Client: This site on a bacterial N-acetyl transferase mixes exposed acidic side chains with small hydrophobic patches. How does a nanobody cover the patches without stranding the charges?

The target is: MRDNDDGSGPERRGRRIGWPNKAYGTNERKRGNGMAYTYRPATEADVQALTDIYNAAVIEGGSSADTTPRTVEQRRAWLESHREPYAVFVTEADGDDGNREVVGFSALSVFYDRAGYDGVTDLAYYIAPGWRGRGVGTFTLSSLLDEARQRHMRKACGIIFADNAGSIALMRRFGFTQFGLMPAAATDSTGTMRDMSYWYLDL

The starting nanobody is: QVQLVESGGGLVQAGGSLRLSCAASGFTFDPDFEYWYRQAPGKEREWVAAILVSKGRTEYADSVKGRFTISRDNAKNTVYLQMNSLKPEDTAVYYCYVMGLRTYWGQGTQVTVSA

Co-folded model of the target and the binder:
Amino acid sequence: MRDNDDGSGPERRGRRIGWPNKAYGTNERKRGNGMAYTYRPATEADVQALTDIYNAAVIEGGSSADTTPRTVEQRRAWLESHREPYAVFVTEADGDDGNREVVGFSALSVFYDRAGYDGVTDLAYYIAPGWRGRGVGTFTLSSLLDEARQRHMRKACGIIFADNAGSIALMRRFGFTQFGLMPAAATDSTGTMRDMSYWYLDL
Amino acid sequence: QVQLVESGGGLVQAGGSLRLSCAASGFTFDPDFEYWYRQAPGKEREWVAAILVSKGRTEYADSVKGRFTISRDNAKNTVYLQMNSLKPEDTAVYYCYVMGLRTYWGQGTQVTVSA
Repeated sequence: MRDNDDGSGPERRGRRIGWPNKAYGTNERKRGNGMAYTYRPATEADVQALTDIYNAAVIEGGSSADTTPRTVEQRRAWLESHREPYAVFVTEADGDDGNREVVGFSALSVFYDRAGYDGVTDLAYYIAPGWRGRGVGTFTLSSLLDEARQRHMRKACGIIFADNAGSIALMRRFGFTQFGLMPAAATDSTGTMRDMSYWYLDL
Repeated sequence: QVQLVESGGGLVQAGGSLRLSCAASGFTFDPDFEYWYRQAPGKEREWVAAILVSKGRTEYADSVKGRFTISRDNAKNTVYLQMNSLKPEDTAVYYCYVMGLRTYWGQGTQVTVSA
């Protein structure tokens, strides 16, 4: 049984702020507060949710170097570009009426397009608005790392704005090592120039 | 029960204007984002405009920047899309979309821009 049984998402004073970067693992798992999250490969039917969650992150700023929202066609192309062993996943939560809702997405992407980097994956994870501080981030990242291990990847990388405290806290909690900092590396949609931090985990 | 009701669509000549409304009711949570999407016949649904409710920050698709304006009336729980300088390629069904703890779509309103 794969289990992140602490039931917690990282929370500041009882609430987690690290939207849209938080996120854990397995196909079906119970949480400490009774909310069940599941994790599955993304399909074409998820492209709308992938687009909406990502654009929320872009518009809010502080988590993506895309400066404008993406189209559905751009996000479909992004989903389709993930070939084995790379992949895109969704995190789902139970709704009050028994329907499942996509509350986050995550990805194992190519780190750098050179064959010598095969087995190194660039991680992405984004949490839907309204779901921060509910354990989704920890569940999603744990699940994503389990997928990376099952696919025999060697290293996972996080490329994260240095002032994204929530995502940095996740990197530290999951045992990532910072290996770089690029000052004044990129802007986001707000126009703020930000430093970029680089992290890795041996799998 | 949650309802999103769009209105204000119709037929207009190129260069004209329309104002779409999306009245929201029955929510048990405050939305985080409200969007307008559109879908032309035979095409993918595409986002048009978004508003981050807490901060009032807005964003637009490149195809509508400078012509469309999204706004919100918090007292009426209604989001608007002011569409100016309309072009035939703006012809589509326009959908209101609310994102928060749950997500909801409206039924859509037709906008037709004649040449």

Consultant: Take the changes in turn, numbering sequentially along each chain. All structures and binding effects here are predictions, not experimental findings.

Client: Is predicted binding diminished in R57K+G100T?

Consultant: Yes, greatly. The binder's Arg57, in CDR2, hydrogen-bonds to the target's Ser189 and Ile59 backbone and rests against Thr190. Its CDR3 Gly100 only grazes the target's Gly130 and Trp131. The mutant has no reliable pose, so neither change can be singled out.

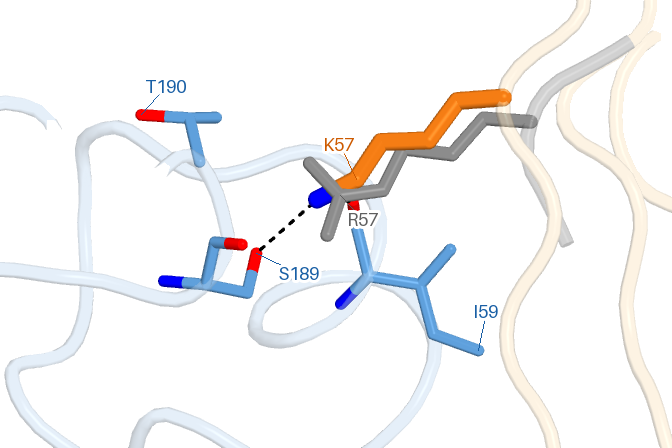
R57K beside target Ile59, Ser189 and Thr190, with the old side chain gray, the new orange and target residues blue. In every panel, a dashed line is a polar contact in that particular model; the text counts only contacts that most of the models share.

Client: Is L52V+R57K expected to be affinity-enhancing or affinity-reducing?

Consultant: Reducing. The binder's Leu52, in CDR2, lies against the target's Glu60. Valine may fall short, but the mutant's placement is uncertain.

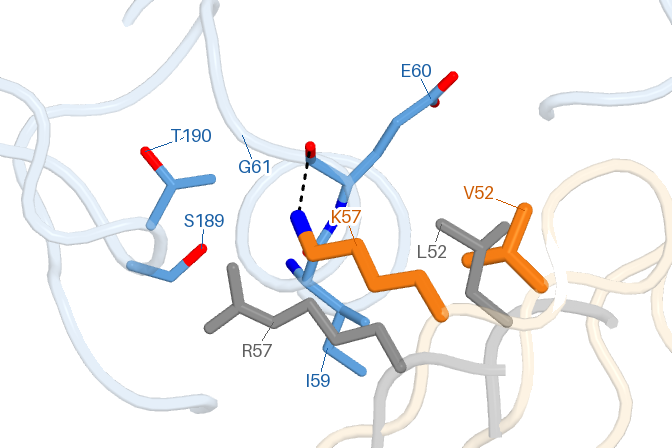
L52V+R57K near target Ile59, Glu60 and Ser189.

Client: I'm tempted to drop R57E+Y97R. Would I miss a better binder?

Consultant: No, predicted binding declines steeply, with no dependable pose. Glutamate cannot donate Arg57's hydrogen bonds, and the binder's CDR3 loses Tyr97, which packs against and hydrogen-bonds to the target's Asp52. Either could matter.

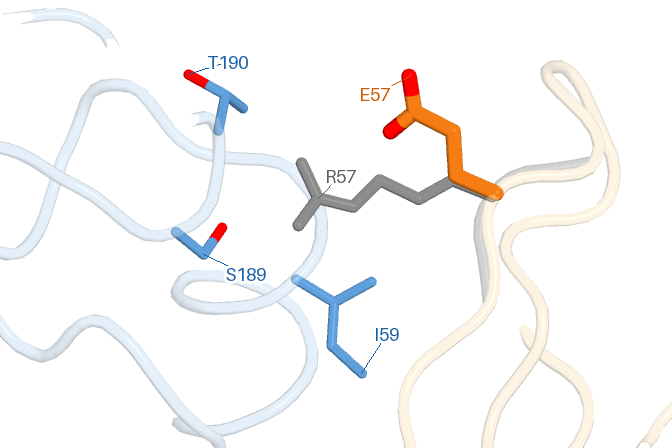
R57E overlaid on the earlier pose, near target Ile59, Ser189 and Thr190.

Client: Should I expect D32K+M99V to boost binding?

Consultant: No, expect a large decline. The binder's Asp32, in CDR1, meets the target's Pro129 and Gly130 backbone, while its Met99, in CDR3, covers the target's Asp52, Ile53 and Pro129. Valine may underfill that patch, though no firm pose shows this.

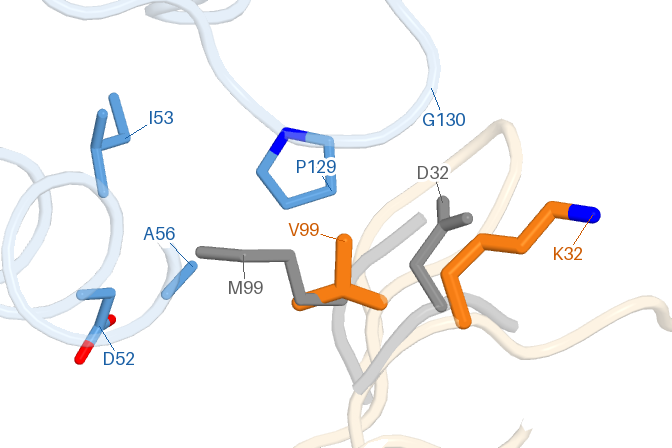
D32K+M99V overlaid on the earlier pose, near target Asp52, Ile53, Pro129 and Gly130.

Client: Does D32M+R57Q diminish predicted binding?

Consultant: Yes, sharply, and the pose is unresolved. Methionine cannot make Asp32's side-chain hydrogen bonds, and glutamine lacks Arg57's reach and charge.

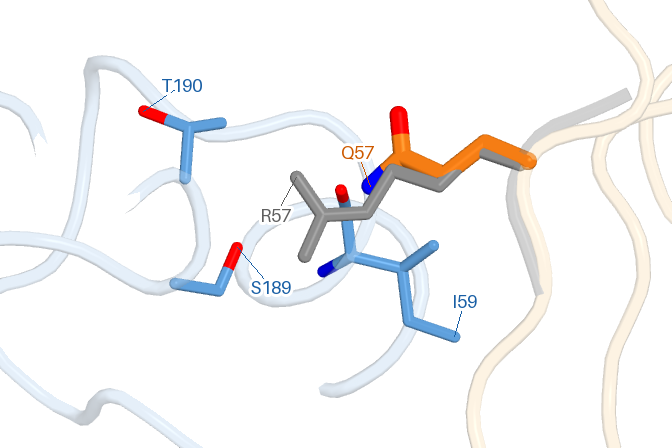
R57Q overlaid on the earlier pose, near target Ile59, Ser189 and Thr190.

Client: Is R57K+M99F expected to enhance or reduce affinity?

Consultant: Enhance it, so this becomes the incumbent. Lys57 keeps hydrogen bonds to the target's Ile59 and Ser189, though arginine's packing goes. Phe99 retains methionine's contacts and adds the target's Ala56 and Ala128. The binder's Tyr35 now presses on target Asp52, while its Asp32 loses the Gly130 bond. The ring plausibly fills the patch better, but neither change is isolated.

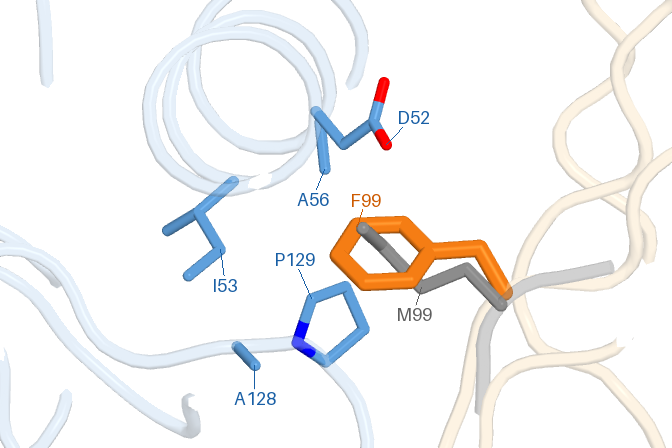
M99F among target Asp52, Ile53, Ala56, Ala128 and Pro129.

Client: Would dropping F29S+F99Y mean missing a better binder?

Consultant: No, predicted binding falls far below the incumbent's, without a trustworthy pose. The binder's Phe29 has no lasting target contact but may support CDR1. Tyr99 adds a hydroxyl to the ring covering the patch. Their effects are inseparable here.

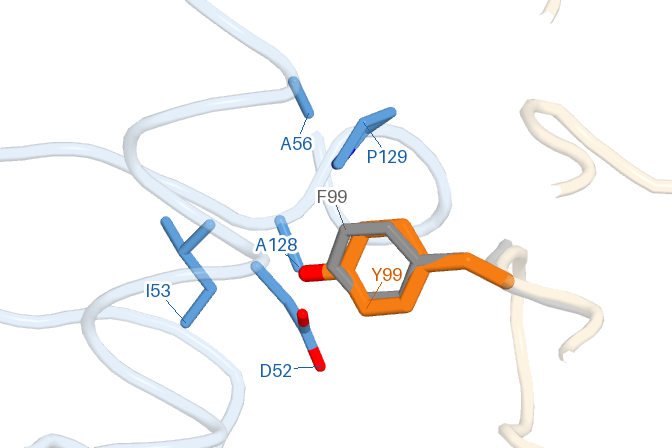
F99Y near target Asp52, Ile53, Ala56, Ala128 and Pro129.

Client: Should I expect a boost from G56N+G100T?

Consultant: No, expect a steep decline and an uncertain pose. The binder's Gly56, in CDR2, makes no steady contact, and its Gly100 merely brushes target residues 129 to 131. Contacts explain little; these loops may need glycine's flexibility.

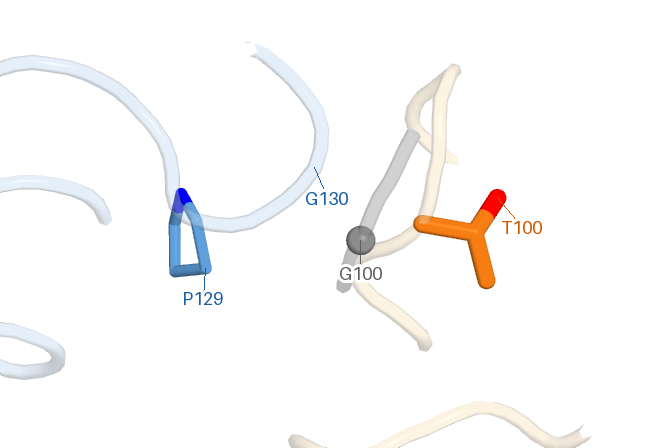
G100T beside target Pro129 and Gly130.

Client: Is modelled binding diminished in G100R+R102Y?

Consultant: Yes, severely, with no settled pose. The binder's Arg102, in CDR3, only skims the target's Glu101 and Trp131 in the incumbent. Tyrosine removes a positive charge near that acid, while arginine at 100 may crowd the loop.

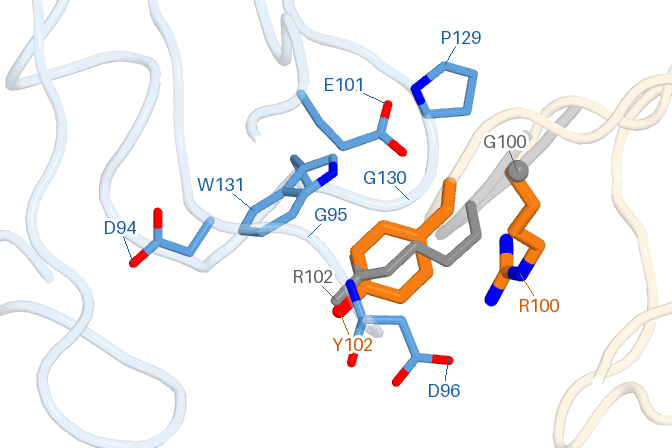
G100R+R102Y near target Asp96, Glu101, Gly130 and Trp131.

Client: Is Y35V+L101K expected to be enhancing or reducing?

Consultant: Reducing. Val35 gives up tyrosine's packing and hydrogen bond with the target's Asp52. The binder's Leu101 lies against target Trp131 and bonds to it through the backbone; lysine loses both and approaches the target's Arg134, suggesting repulsion. A few gains elsewhere, including the restored Gly130 bond, do not appear to compensate.

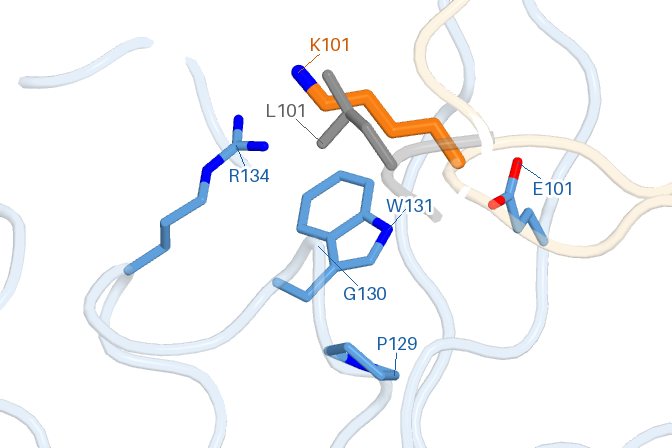
L101K near target Trp131 and Arg134.

Client: I'm tempted to skip L52D+K57R. Would I miss an improvement?

Consultant: No, computed binding drops heavily and the pose is doubtful. The starting design accommodates Arg57, so I suspect the binder's new Asp52, which puts an acid where leucine meets the target's Glu60.

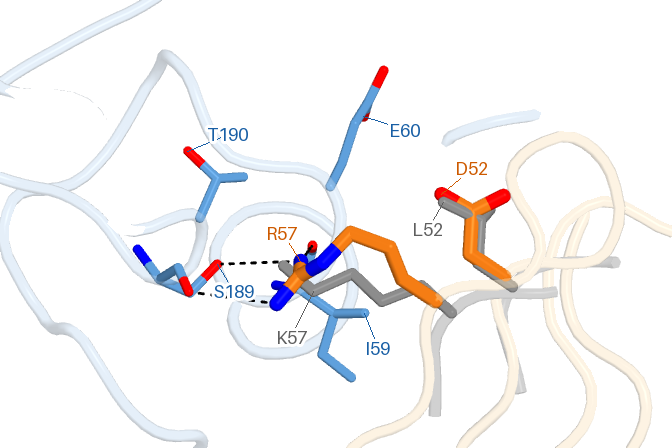
L52D+K57R near target Ile59, Glu60 and Ser189.

Client: Should I expect F99M+L101W to boost binding?

Consultant: No, expect a decline. Met99 loses the target's Ala56 and Ala128, and the binder's Tyr35 stops packing on target Asp52. Trp101 keeps the Trp131 contacts and adds the target's Gly130 and Arg134, but that evidently does not rescue the pair.

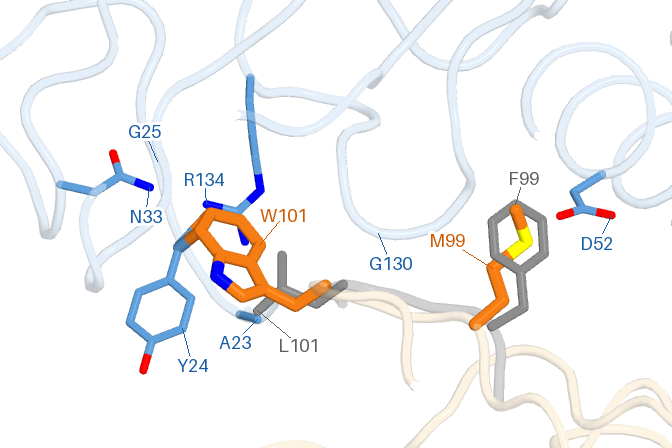
F99M+L101W with target Asp52, Gly130 and Arg134 among the residues drawn.

Client: Is predicted binding diminished in G100R+L101Y?

Consultant: Yes, greatly, and no pose is convincing. Both changes add bulk beside the target's Trp131. Every mutant so far that replaces the binder's Gly100 fares badly, which hints at limited room, though each carries a second change.

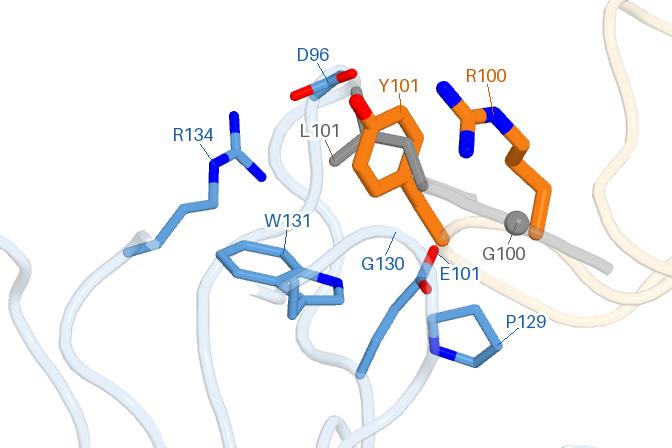
G100R+L101Y near target Pro129, Gly130, Trp131 and Arg134.

Client: Which way is L52P+T103N expected to move affinity?

Consultant: Far down, with an unreliable pose. Proline replaces the leucine touching target Glu60 and may distort CDR2. The binder's Thr103 hardly reaches the target's Glu101 in the incumbent, so its contacts offer little explanation.

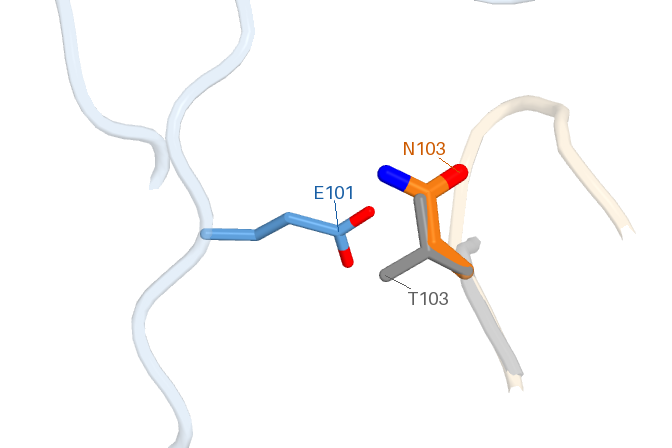
T103N overlaid on the earlier pose, beside target Glu101.

Client: If I drop K57D+L101R, do I lose a better binder?

Consultant: No, predicted binding is much weaker. Aspartate cannot donate Lys57's hydrogen bonds, and arginine brings positive charge toward the target's Arg134. Without a clear pose, both explanations remain inferences.

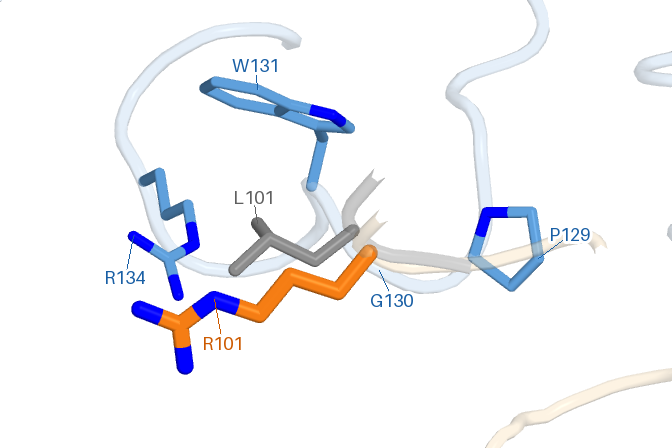
L101R near target Trp131 and Arg134.

Client: Should I expect F33I+F99Y to boost binding?

Consultant: Yes, a large boost is predicted, making this the incumbent. Ile33, in CDR1, keeps the target's Ala56 and Ile59 but releases Pro129. Tyr99 touches only the target's Asp52 and Pro129. The binder's framework Glu46 gains packing on target Thr71 and Val72 and a bond to the latter's backbone, while its Tyr35 and Tyr37 lose contacts with target Asp52. Perhaps the nanobody settles differently. Tyr99 fares badly alongside F29S, so its context seems to matter.

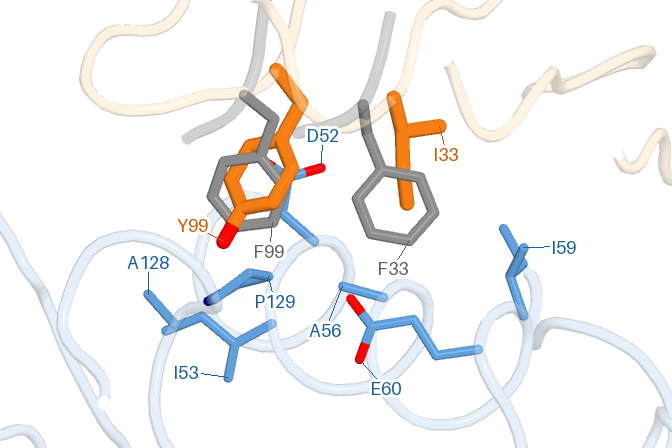
F33I+F99Y near target Asp52, Ala56, Ile59 and Pro129.

Client: Does Y97N+R102L diminish modelled binding?

Consultant: Yes, drastically, leaving no credible pose. Asparagine probably cannot match Tyr97's packing and reach toward target Asp52. Leucine cannot form the salt bridges that Arg102 now makes with the target's Asp97 and Glu101.

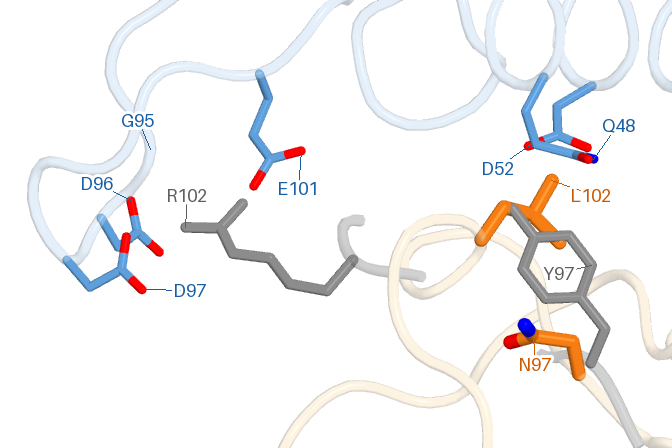
Y97N+R102L overlaid on the earlier pose, near target Asp52, Asp97 and Glu101.

Client: Which design comes out best overall?

Consultant: F33I+R57K+M99Y, with a confident modelled interface and predicted binding far better than the start's.

Its sequence is: QVQLVESGGGLVQAGGSLRLSCAASGFTFDPDIEYWYRQAPGKEREWVAAILVSKGKTEYADSVKGRFTISRDNAKNTVYLQMNSLKPEDTAVYYCYVYGLRTYWGQGTQVTVSA

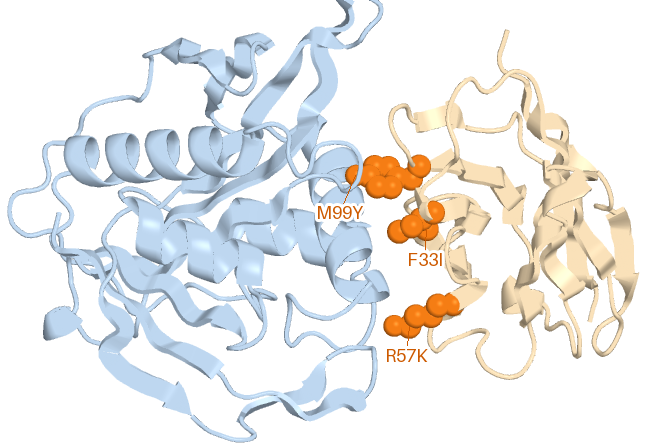
The final complex, with the target pale blue, the binder pale orange and changed side chains as orange spheres.

Client: So what does this target want?

Consultant: The predictions favor hydrophobic contact from the binder's Ile33 and Leu52 around target Ile59, and from its Leu101 on target Trp131. They favor an aromatic at binder position 99, between target Asp52 and Pro129, with the binder's Tyr97 hydrogen-bonding to that aspartate. Binder position 57 suits a long, positive donor for the target's Ile59 backbone and Ser189, and Arg102 pairs with target Asp97 and Glu101. The framework contributes too: Glu44 pairs with target Arg76, Glu46 and Trp47 meet target residues 69 to 73, and Tyr37 and Trp105 meet target Gln48.

They argue against acids at binder positions 52 and 57, positive charge at 101, and replacing Gly100. Since every mutant pairs two changes, these preferences are inferences.